The target is an HTH luxR-type domain-containing protein from Actinomycetota.

Target sequence: MLERGVPHPTSSQRQQEIRKAFDALTPRQREICALISEGLINEEIANQLTVEPASVKRAVTRILATLGLRNRTQIAIGWFKAGM

Starting nanobody, numbered sequentially along the chain: QVQLQESGGGLVQAGGSLRLSCAASGRISSFPILGWYRQAPGKERELVATISFFGFTNYADSVRGRFTIARDNAKNTVYLQMNSLNPEDTAVYYCNAERPSGYSDGSEHYWGQGTQVTVSS

This is the structural model for those sequences.
Amino acid sequence: MLERGVPHPTSSQRQQEIRKAFDALTPRQREICALISEGLINEEIANQLTVEPASVKRAVTRILATLGLRNRTQIAIGWFKAGM
Amino acid sequence: QVQLQESGGGLVQAGGSLRLSCAASGRISSFPILGWYRQAPGKERELVATISFFGFTNYADSVRGRFTIARDNAKNTVYLQMNSLNPEDTAVYYCNAERPSGYSDGSEHYWGQGTQVTVSS
Repeated sequence: MLERGVPHPTSSQRQQEIRKAFDALTPRQREICALISEGLINEEIANQLTVEPASVKRAVTRILATLGLRNRTQIAIGWFKAGM
Repeated sequence: QVQLQESGGGLVQAGGSLRLSCAASGRISSFPILGWYRQAPGKERELVATISFFGFTNYADSVRGRFTIARDNAKNTVYLQMNSLNPEDTAVYYCNAERPSGYSDGSEHYWGQGTQVTVSS
């Protein structure tokens, strides 16, 4: 039985919707999302990208704003759901 | 450049249900959070519920468990199902589209004109 008033997409359609949201990010921002999803903290990400941890913190803030997310856990959840 | 059009408000008896709808148009892709706020006479506008493009929801404590927000991304429409209504839910309900602030800019909001919900005892 369908939910009243709101259809639910298939898991493949849901995955594609989530992938499109990540396409709004720059390649660098997507790289940071991938590292977050691997469990790295900002200092580890900064080391890998040869930047300061403060720069990673600012990038995460912009990623969250662009995707409409509240925290980095939601980034990781979305990344996994996109099948990346 | 976002336009929001609410519908579904009206008069309902306490314990009843009502469903609000809001159709969003324009540059909606830049506004990943849709939601509902309300303003009762003599009170400040307050958050009721939000939903992100990814489907993450947030609810005010006063409505949690009674109200459900949902969105249809293909139609750019957000819904608020309101159950177990009581007179304290009486307010003008506003649809909202939000672009959260990044580092250098404040957050951006667009508002509908509002729809009256009145719950009689």

All structures and effects on binding here come from computational prediction, not from measurement.

The first step makes two substitutions, P32R and F54A, and predicted engagement of the target wanes sharply. In the starting design, Pro32 of CDR1 rests on target Leu67 and Gly68, while Phe54 of CDR2 sits among target Ile18, Ala21, Phe22, Leu67, Leu69 and Gly78 and hydrogen-bonds to Arg14 through its backbone. The variant has no reliable pose. Removing the ring from that nonpolar pocket is a likely cause, though the arginine may contribute. The starting design remains the template, the best so far on which the next step builds.

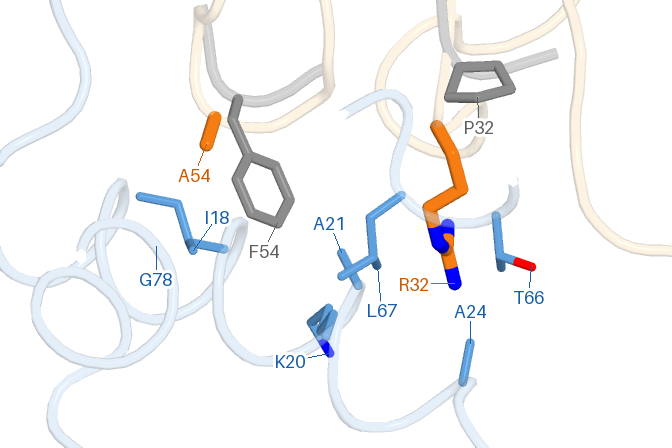
F54A and P32R near target Ile18, Ala21, Leu67 and Gly78, with old side chains in gray, new ones in orange and target residues in blue. Throughout, dashed lines are the polar contacts of just the one model drawn; the text counts only contacts that most of the models share.

With I28T, S101L and Y103D, predicted binding worsens. Ile28 in CDR1 has no stable contact, and in CDR3, Ser101 and Tyr103 only graze target Ala65 and Arg62, respectively. An aspartate might seem a natural partner for that arginine, but the variant cannot be placed with confidence. These faint contacts don't explain the loss, and all three substitutions are dropped.

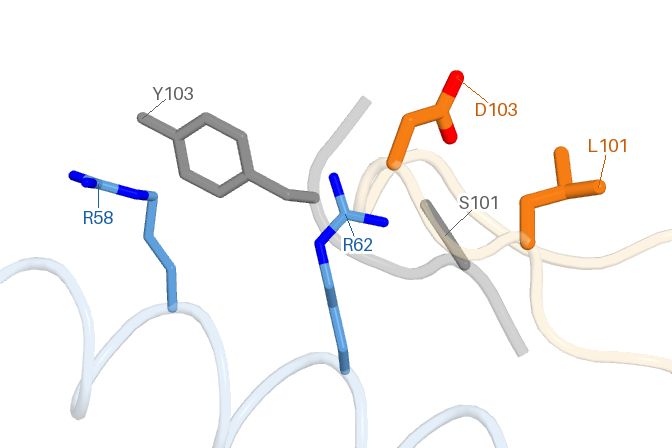
Y103D and S101L, with target Arg58 and Arg62.

Next comes F54E alone, predicted to perform far worse than the template. No dependable pose emerges. Burying a carboxylate among the hydrocarbon side chains that surround Phe54 would mean stripping away its water with little in return, which probably compounds the loss of the ring.

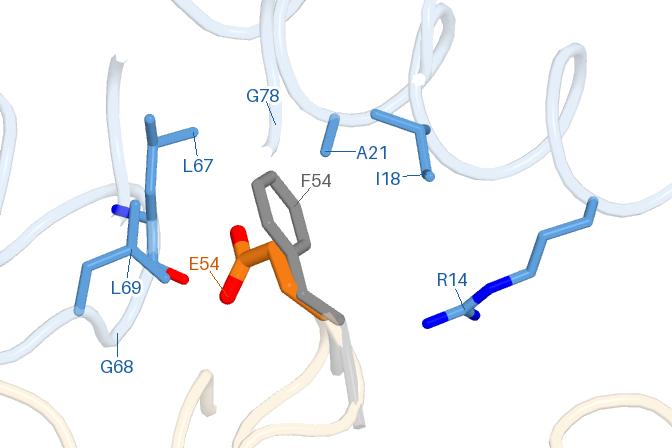
F54E laid onto the template's pose, among target Arg14, Ile18, Ala21, Leu67 and Leu69.

Modelled engagement by the F54V variant weakens, again without a convincing pose. Valine is nonpolar, and the setback is smaller than with glutamate, but its short, branched side chain is unlikely to span the pocket as phenylalanine does. Hydrophobicity alone seems insufficient, so Phe54 stays.

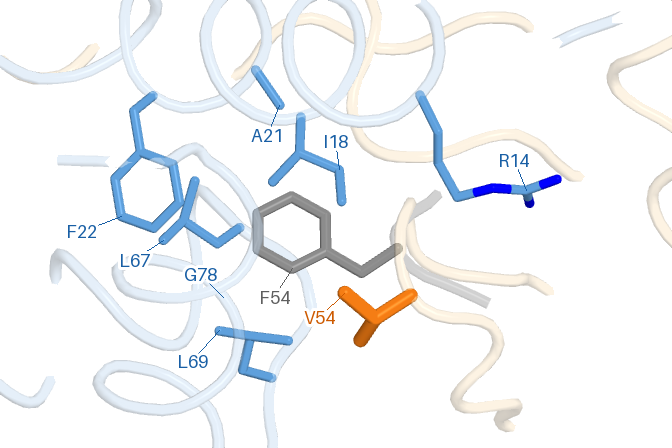
F54V, with target Ile18, Ala21, Phe22, Leu67, Leu69 and Gly78.

With F53S and N58E, both in CDR2, predicted binding improves. Phe53 lies against target Ala21, whereas Ser53 hydrogen-bonds to the backbone of target Leu67. Asn58 hardly reaches target Arg70, but the longer, negatively charged Glu58 forms a salt bridge with it. Elsewhere, binder Tyr103 gains a hydrogen bond to Arg62, Pro32 meets Thr66 and framework Gln81 meets Gly5, while Asp72 leaves Pro7. Either new polar contact could account for the gain, and the pair enters the template together.

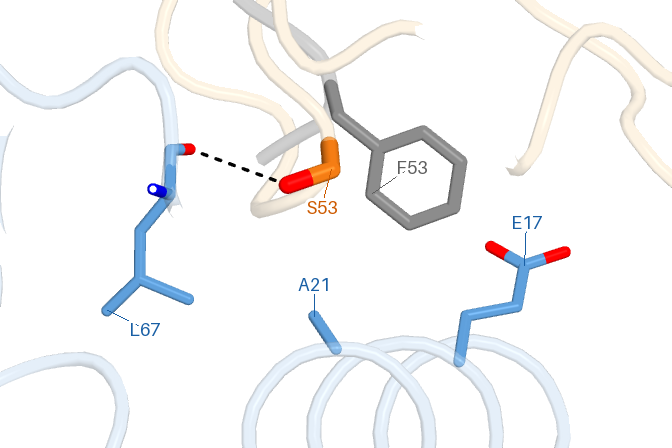
F53S, with target Glu17, Ala21 and Leu67.

The variant carrying G55R, F56Y and Y103W is expected to perform worse than the template. In CDR2, Gly55 only brushes target Arg14. Arg55 reaches Pro9 and pairs with Glu17, but also brings its positive charge close to Arg14. Phe56 contacts target Leu69, Gln74 and Ile77, of which Tyr56 loses Ile77, and Trp103 gives up the tyrosine's hydrogen bond and packing with Arg62. The pose shifts too, trading contacts at target Gly5 and Pro7 for others at Leu2, Arg62 and Thr66. Repulsion and lost contacts plausibly outweigh the new salt bridge, and nothing is kept.

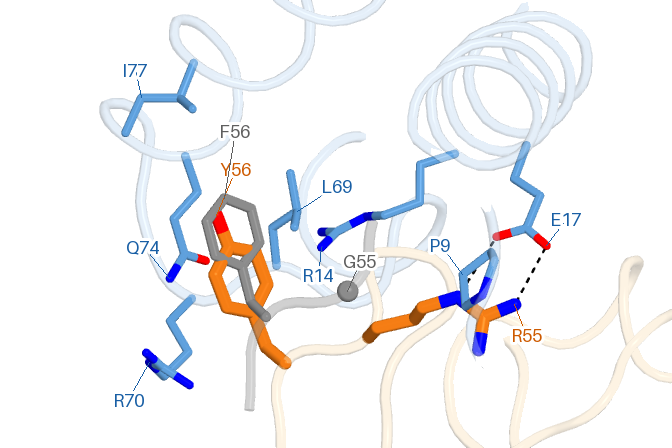
F56Y and G55R, with target Pro9, Arg14, Glu17, Leu69, Gln74 and Ile77.

For the F56T variant, predicted engagement falls steeply, and its position on the target is uncertain. Threonine is small and partly polar, so it probably cannot cover target Leu69, Gln74 and Ile77 as the ring does. Because this substitution comes alone, it marks Phe56 as a second anchor, and the template retains it.

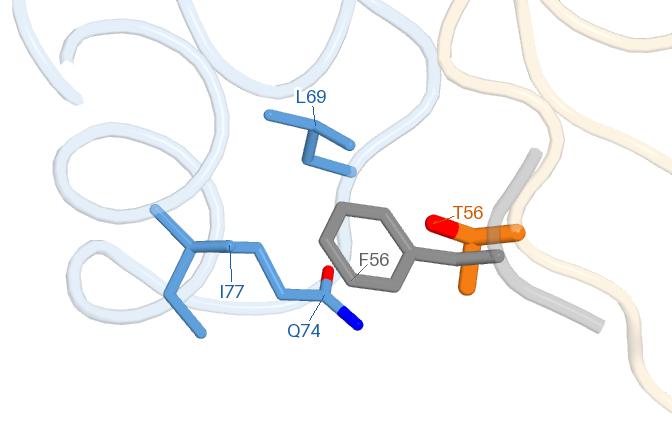
F56T, with target Leu69, Gln74 and Ile77.

Computed binding with S29Q and G102Q holds about level. Ser29 in CDR1 has no lasting contact, and Gln29 just skims target Lys20. In CDR3, Gly102 barely meets target Arg62 and Ala65, whereas Gln102 packs against both and hydrogen-bonds to Thr66. Binder Pro32 trades Thr66 for Gly68, and Arg27 is no longer near the like-charged Lys20. The added contacts bring no clear benefit, perhaps because ordering and desolvating a glutamine costs about what it earns. The template is unchanged.

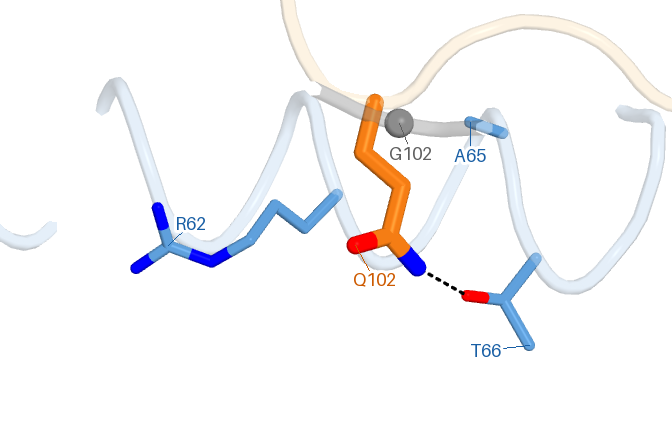
G102Q, with target Arg62, Ala65 and Thr66.

Combining F54S with G102M gives a variant predicted to fare much worse than the template, with no trustworthy pose. Gly102 has only light contacts to lose, and methionine's effect there cannot be separated out. A small, polar serine in the Phe54 pocket is the likelier problem, in line with the earlier results at that position. Both are discarded.

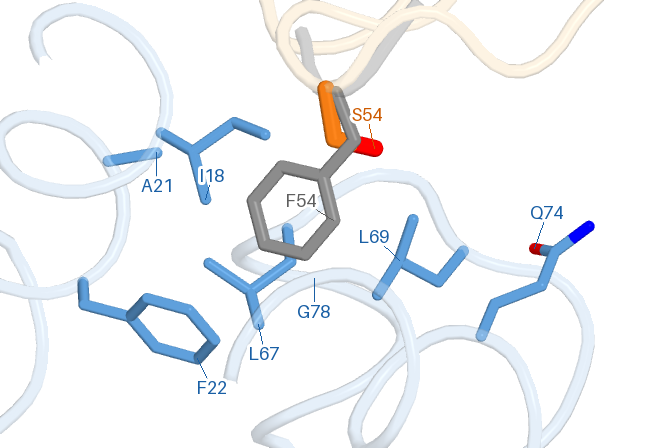
F54S laid onto the template's pose, among target Ile18, Ala21, Phe22, Leu67, Leu69 and Gly78.

Predicted engagement by the F31N variant intensifies greatly. Phe31 in CDR1 makes no consistent contact, but Asn31 hydrogen-bonds to the backbone of target Thr66 and packs against Leu67. A compact amide suits this spot near the end of a helix, where backbone carbonyls are often free to accept a hydrogen bond.

Other binder residues respond as well: Ile33 meets target Arg70, Glu98 of CDR3 forms a salt bridge with it, and framework Asn73 hydrogen-bonds to Glu17. Arg27 moves clear of Lys20, while the Pro32 contact with Thr66 and the Gln81 contact with Gly5 lapse. This one substitution appears to seat the whole binder better, and it joins the template.

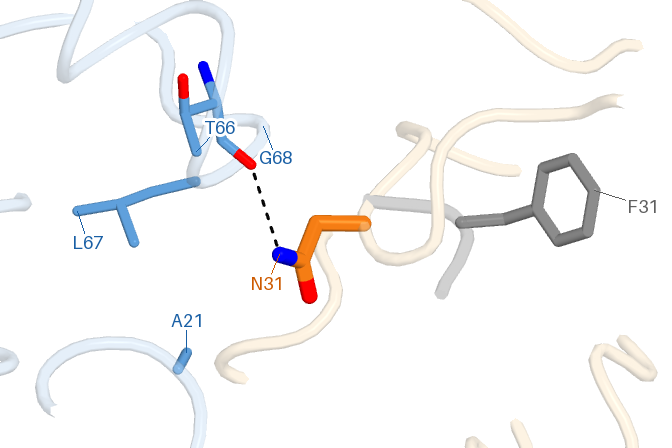
F31N, with target Ala21, Thr66, Leu67 and Gly68.

With S53F, G55V and E58M, modelled binding worsens considerably. Position 53 exchanges its hydrogen bond to the target Leu67 backbone for packing on Ala21, and Val55 presses against target Arg14, which glycine hardly touches. Neutral Met58 loses the salt bridge and only grazes Arg70. The missing charge pair is a reasonable suspect, as is a branched residue where the loop may need glycine's flexibility. The step cannot distinguish these, and none of it carries forward.

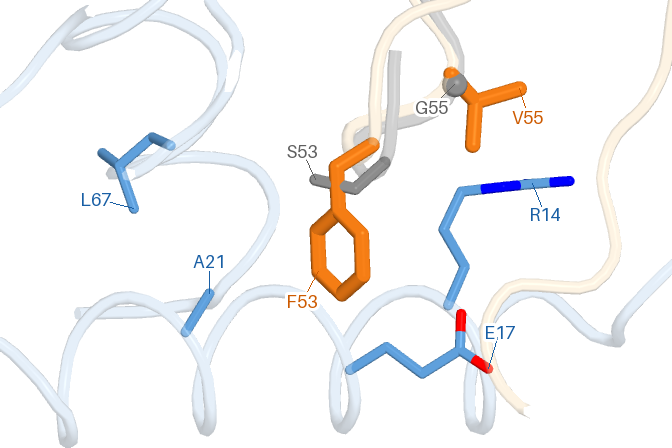
S53F and G55V, with target Arg14, Glu17, Ala21 and Leu67.

The P32I, S53F and G102A variant is predicted to outperform the template. Neither proline nor isoleucine at 32 holds a steady contact in this background. Phe53 gives up the serine's hydrogen bond but lies against target Glu17 and Ala21, and the methyl of Ala102 turns glancing contacts into packing on target Thr61 and Arg62. Binder Asn31 moves its hydrogen bond to the Ala65 backbone and packs against Thr66, while Ile33 loses Arg70.

Closer packing may explain the gain, though no single substitution can be credited, and all three enter the template. Since S53F appears here too, it is unlikely to be the sole cause of the previous step's decline.

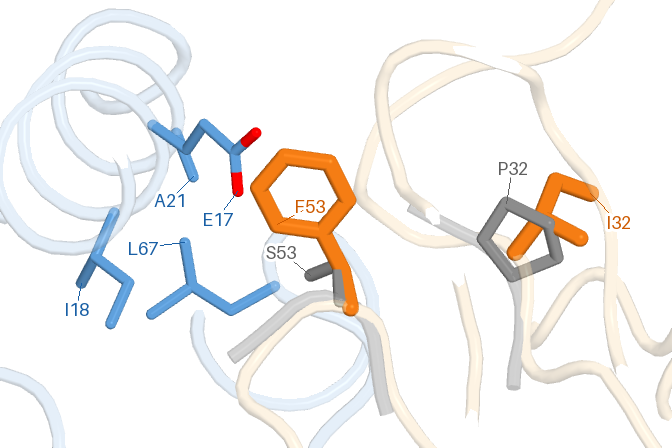
S53F and P32I, with target Glu17, Ile18, Ala21 and Leu67.

With S30T, I33E and F54I, expected engagement drops sharply. In CDR1, Thr30 packs against target Lys20 and Ala21 where serine makes only slight contact, and Glu33 replaces isoleucine's contact with Gly68 by a salt bridge to Arg70. However, binder Glu98 loses its own bridge to that arginine, and Ala102 leaves Thr61. Ile54 keeps target Ile18, Ala21 and Leu69 but misses Phe22, Leu67 and Gly78. A partly filled pocket, with one salt bridge merely exchanged for another, would explain the result. The template stands.

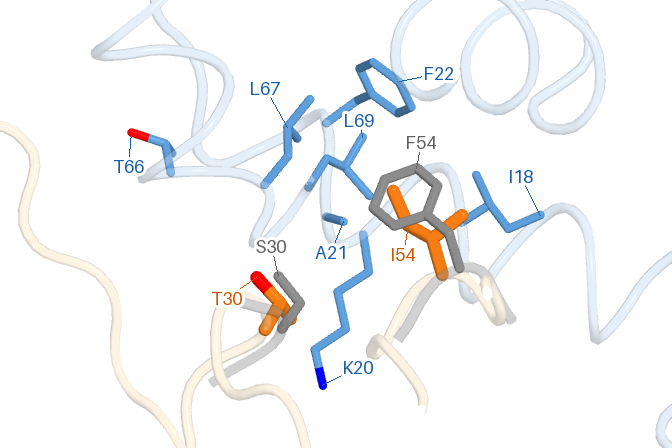
F54I and S30T, with target Ile18, Lys20, Ala21, Phe22, Leu67 and Leu69.

Predicted binding with F53Q and F54P deteriorates badly, leaving no credible pose. The step removes both the ring lying on target Glu17 and Ala21 and the ring in the pocket. Proline offers little reach and may also distort CDR2. Position 53 has already accepted a polar residue, so suspicion falls mainly on 54, and both phenylalanines stay.

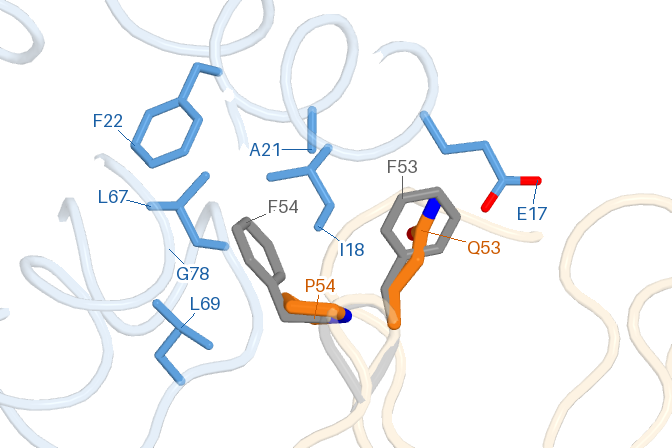
F54P and F53Q laid onto the template's pose, with target Glu17, Ile18, Ala21, Phe22 and Leu67.

The N31Y, I33M and F56M variant is computed to perform far below the template. Tyr31 loses asparagine's hydrogen bond to the target Ala65 backbone, although it adds packing on Ala21 and a backbone-to-backbone bond with Gly68. Met33 extends from target Gly68 to Leu69 and Arg70. Met56 retains Gln74 and Ile77 but loses Leu69, and binder Ala102 comes away from Thr61 and Arg62. The broader CDR1 contact apparently cannot make up for a weakened anchor and lost CDR3 packing, so the set is dropped.

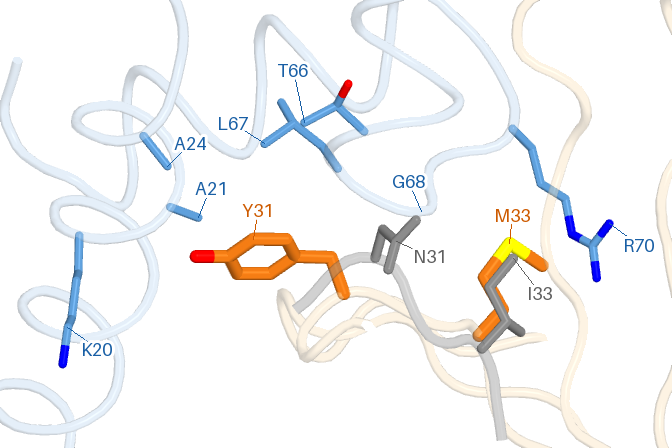
N31Y and I33M, with target Ala21, Thr66, Leu67, Gly68 and Arg70.

Modelled engagement by the S101P variant declines. Serine and proline alike only skim target Ala65, but the binder's neighbouring Ala102 loses its packing on Thr61 and Arg62. Proline's restricted backbone probably reshapes this stretch of CDR3, so Ser101 is retained.

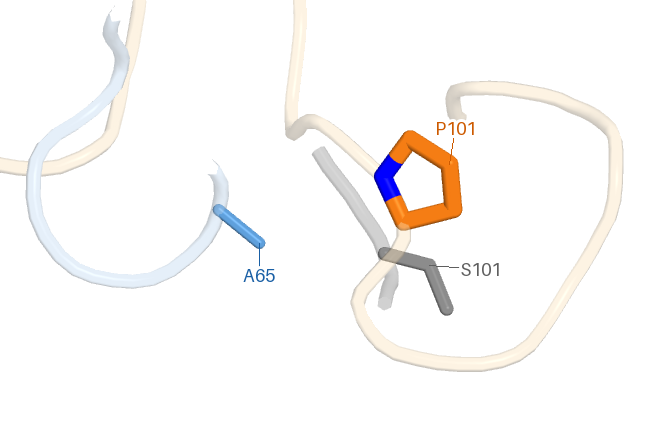
S101P, with target Ala65.

The best design overall is the template produced by P32I, S53F and G102A. It differs from the start by F31N, P32I, N58E and G102A, with position 53 back at phenylalanine. Its modelled interface is confident, and its predicted binding is far better than the starting design's.

Final sequence: QVQLQESGGGLVQAGGSLRLSCAASGRISSNIILGWYRQAPGKERELVATISFFGFTEYADSVRGRFTIARDNAKNTVYLQMNSLNPEDTAVYYCNAERPSAYSDGSEHYWGQGTQVTVSS

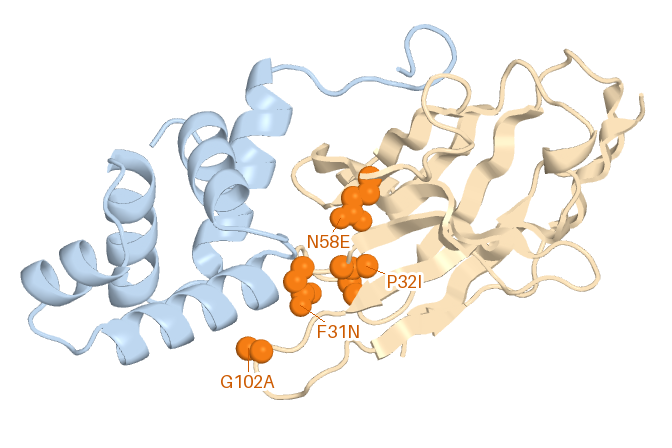
The final complex, with the target in pale blue, the binder in pale orange and side chains that differ from the start as orange spheres.

For this target, the predictions favor two aromatic anchors in CDR2: Phe54 in the pocket formed by target Ile18, Ala21, Phe22, Leu67, Leu69 and Gly78, and Phe56 across Leu69, Gln74 and Ile77. Position 53 is more forgiving, with phenylalanine and serine each appearing in an improved design.

Around that core, they favor asparagine at 31 to bond with the target backbone at Ala65 or Thr66, and the acidic Glu58 and Glu98 facing target Arg70. The best design also has Ala102 against target Thr61 and Arg62, Tyr103 hydrogen-bonded to Arg62, and Asn73 bonded to Glu17. Binder Ile33, Tyr79 and Pro100 add packing on Gly68, Val6 and Ala65, respectively.

The clearest things to avoid are smaller, polar or charged replacements for the two anchors, and proline at 101. Aromatic residues at 31 also look unfavorable. Larger side chains at 55 and loss of the charge at 58 are suspect, though seen only alongside other substitutions. A new contact is unlikely to raise predicted affinity if it comes at the expense of the anchors or the CDR3 packing.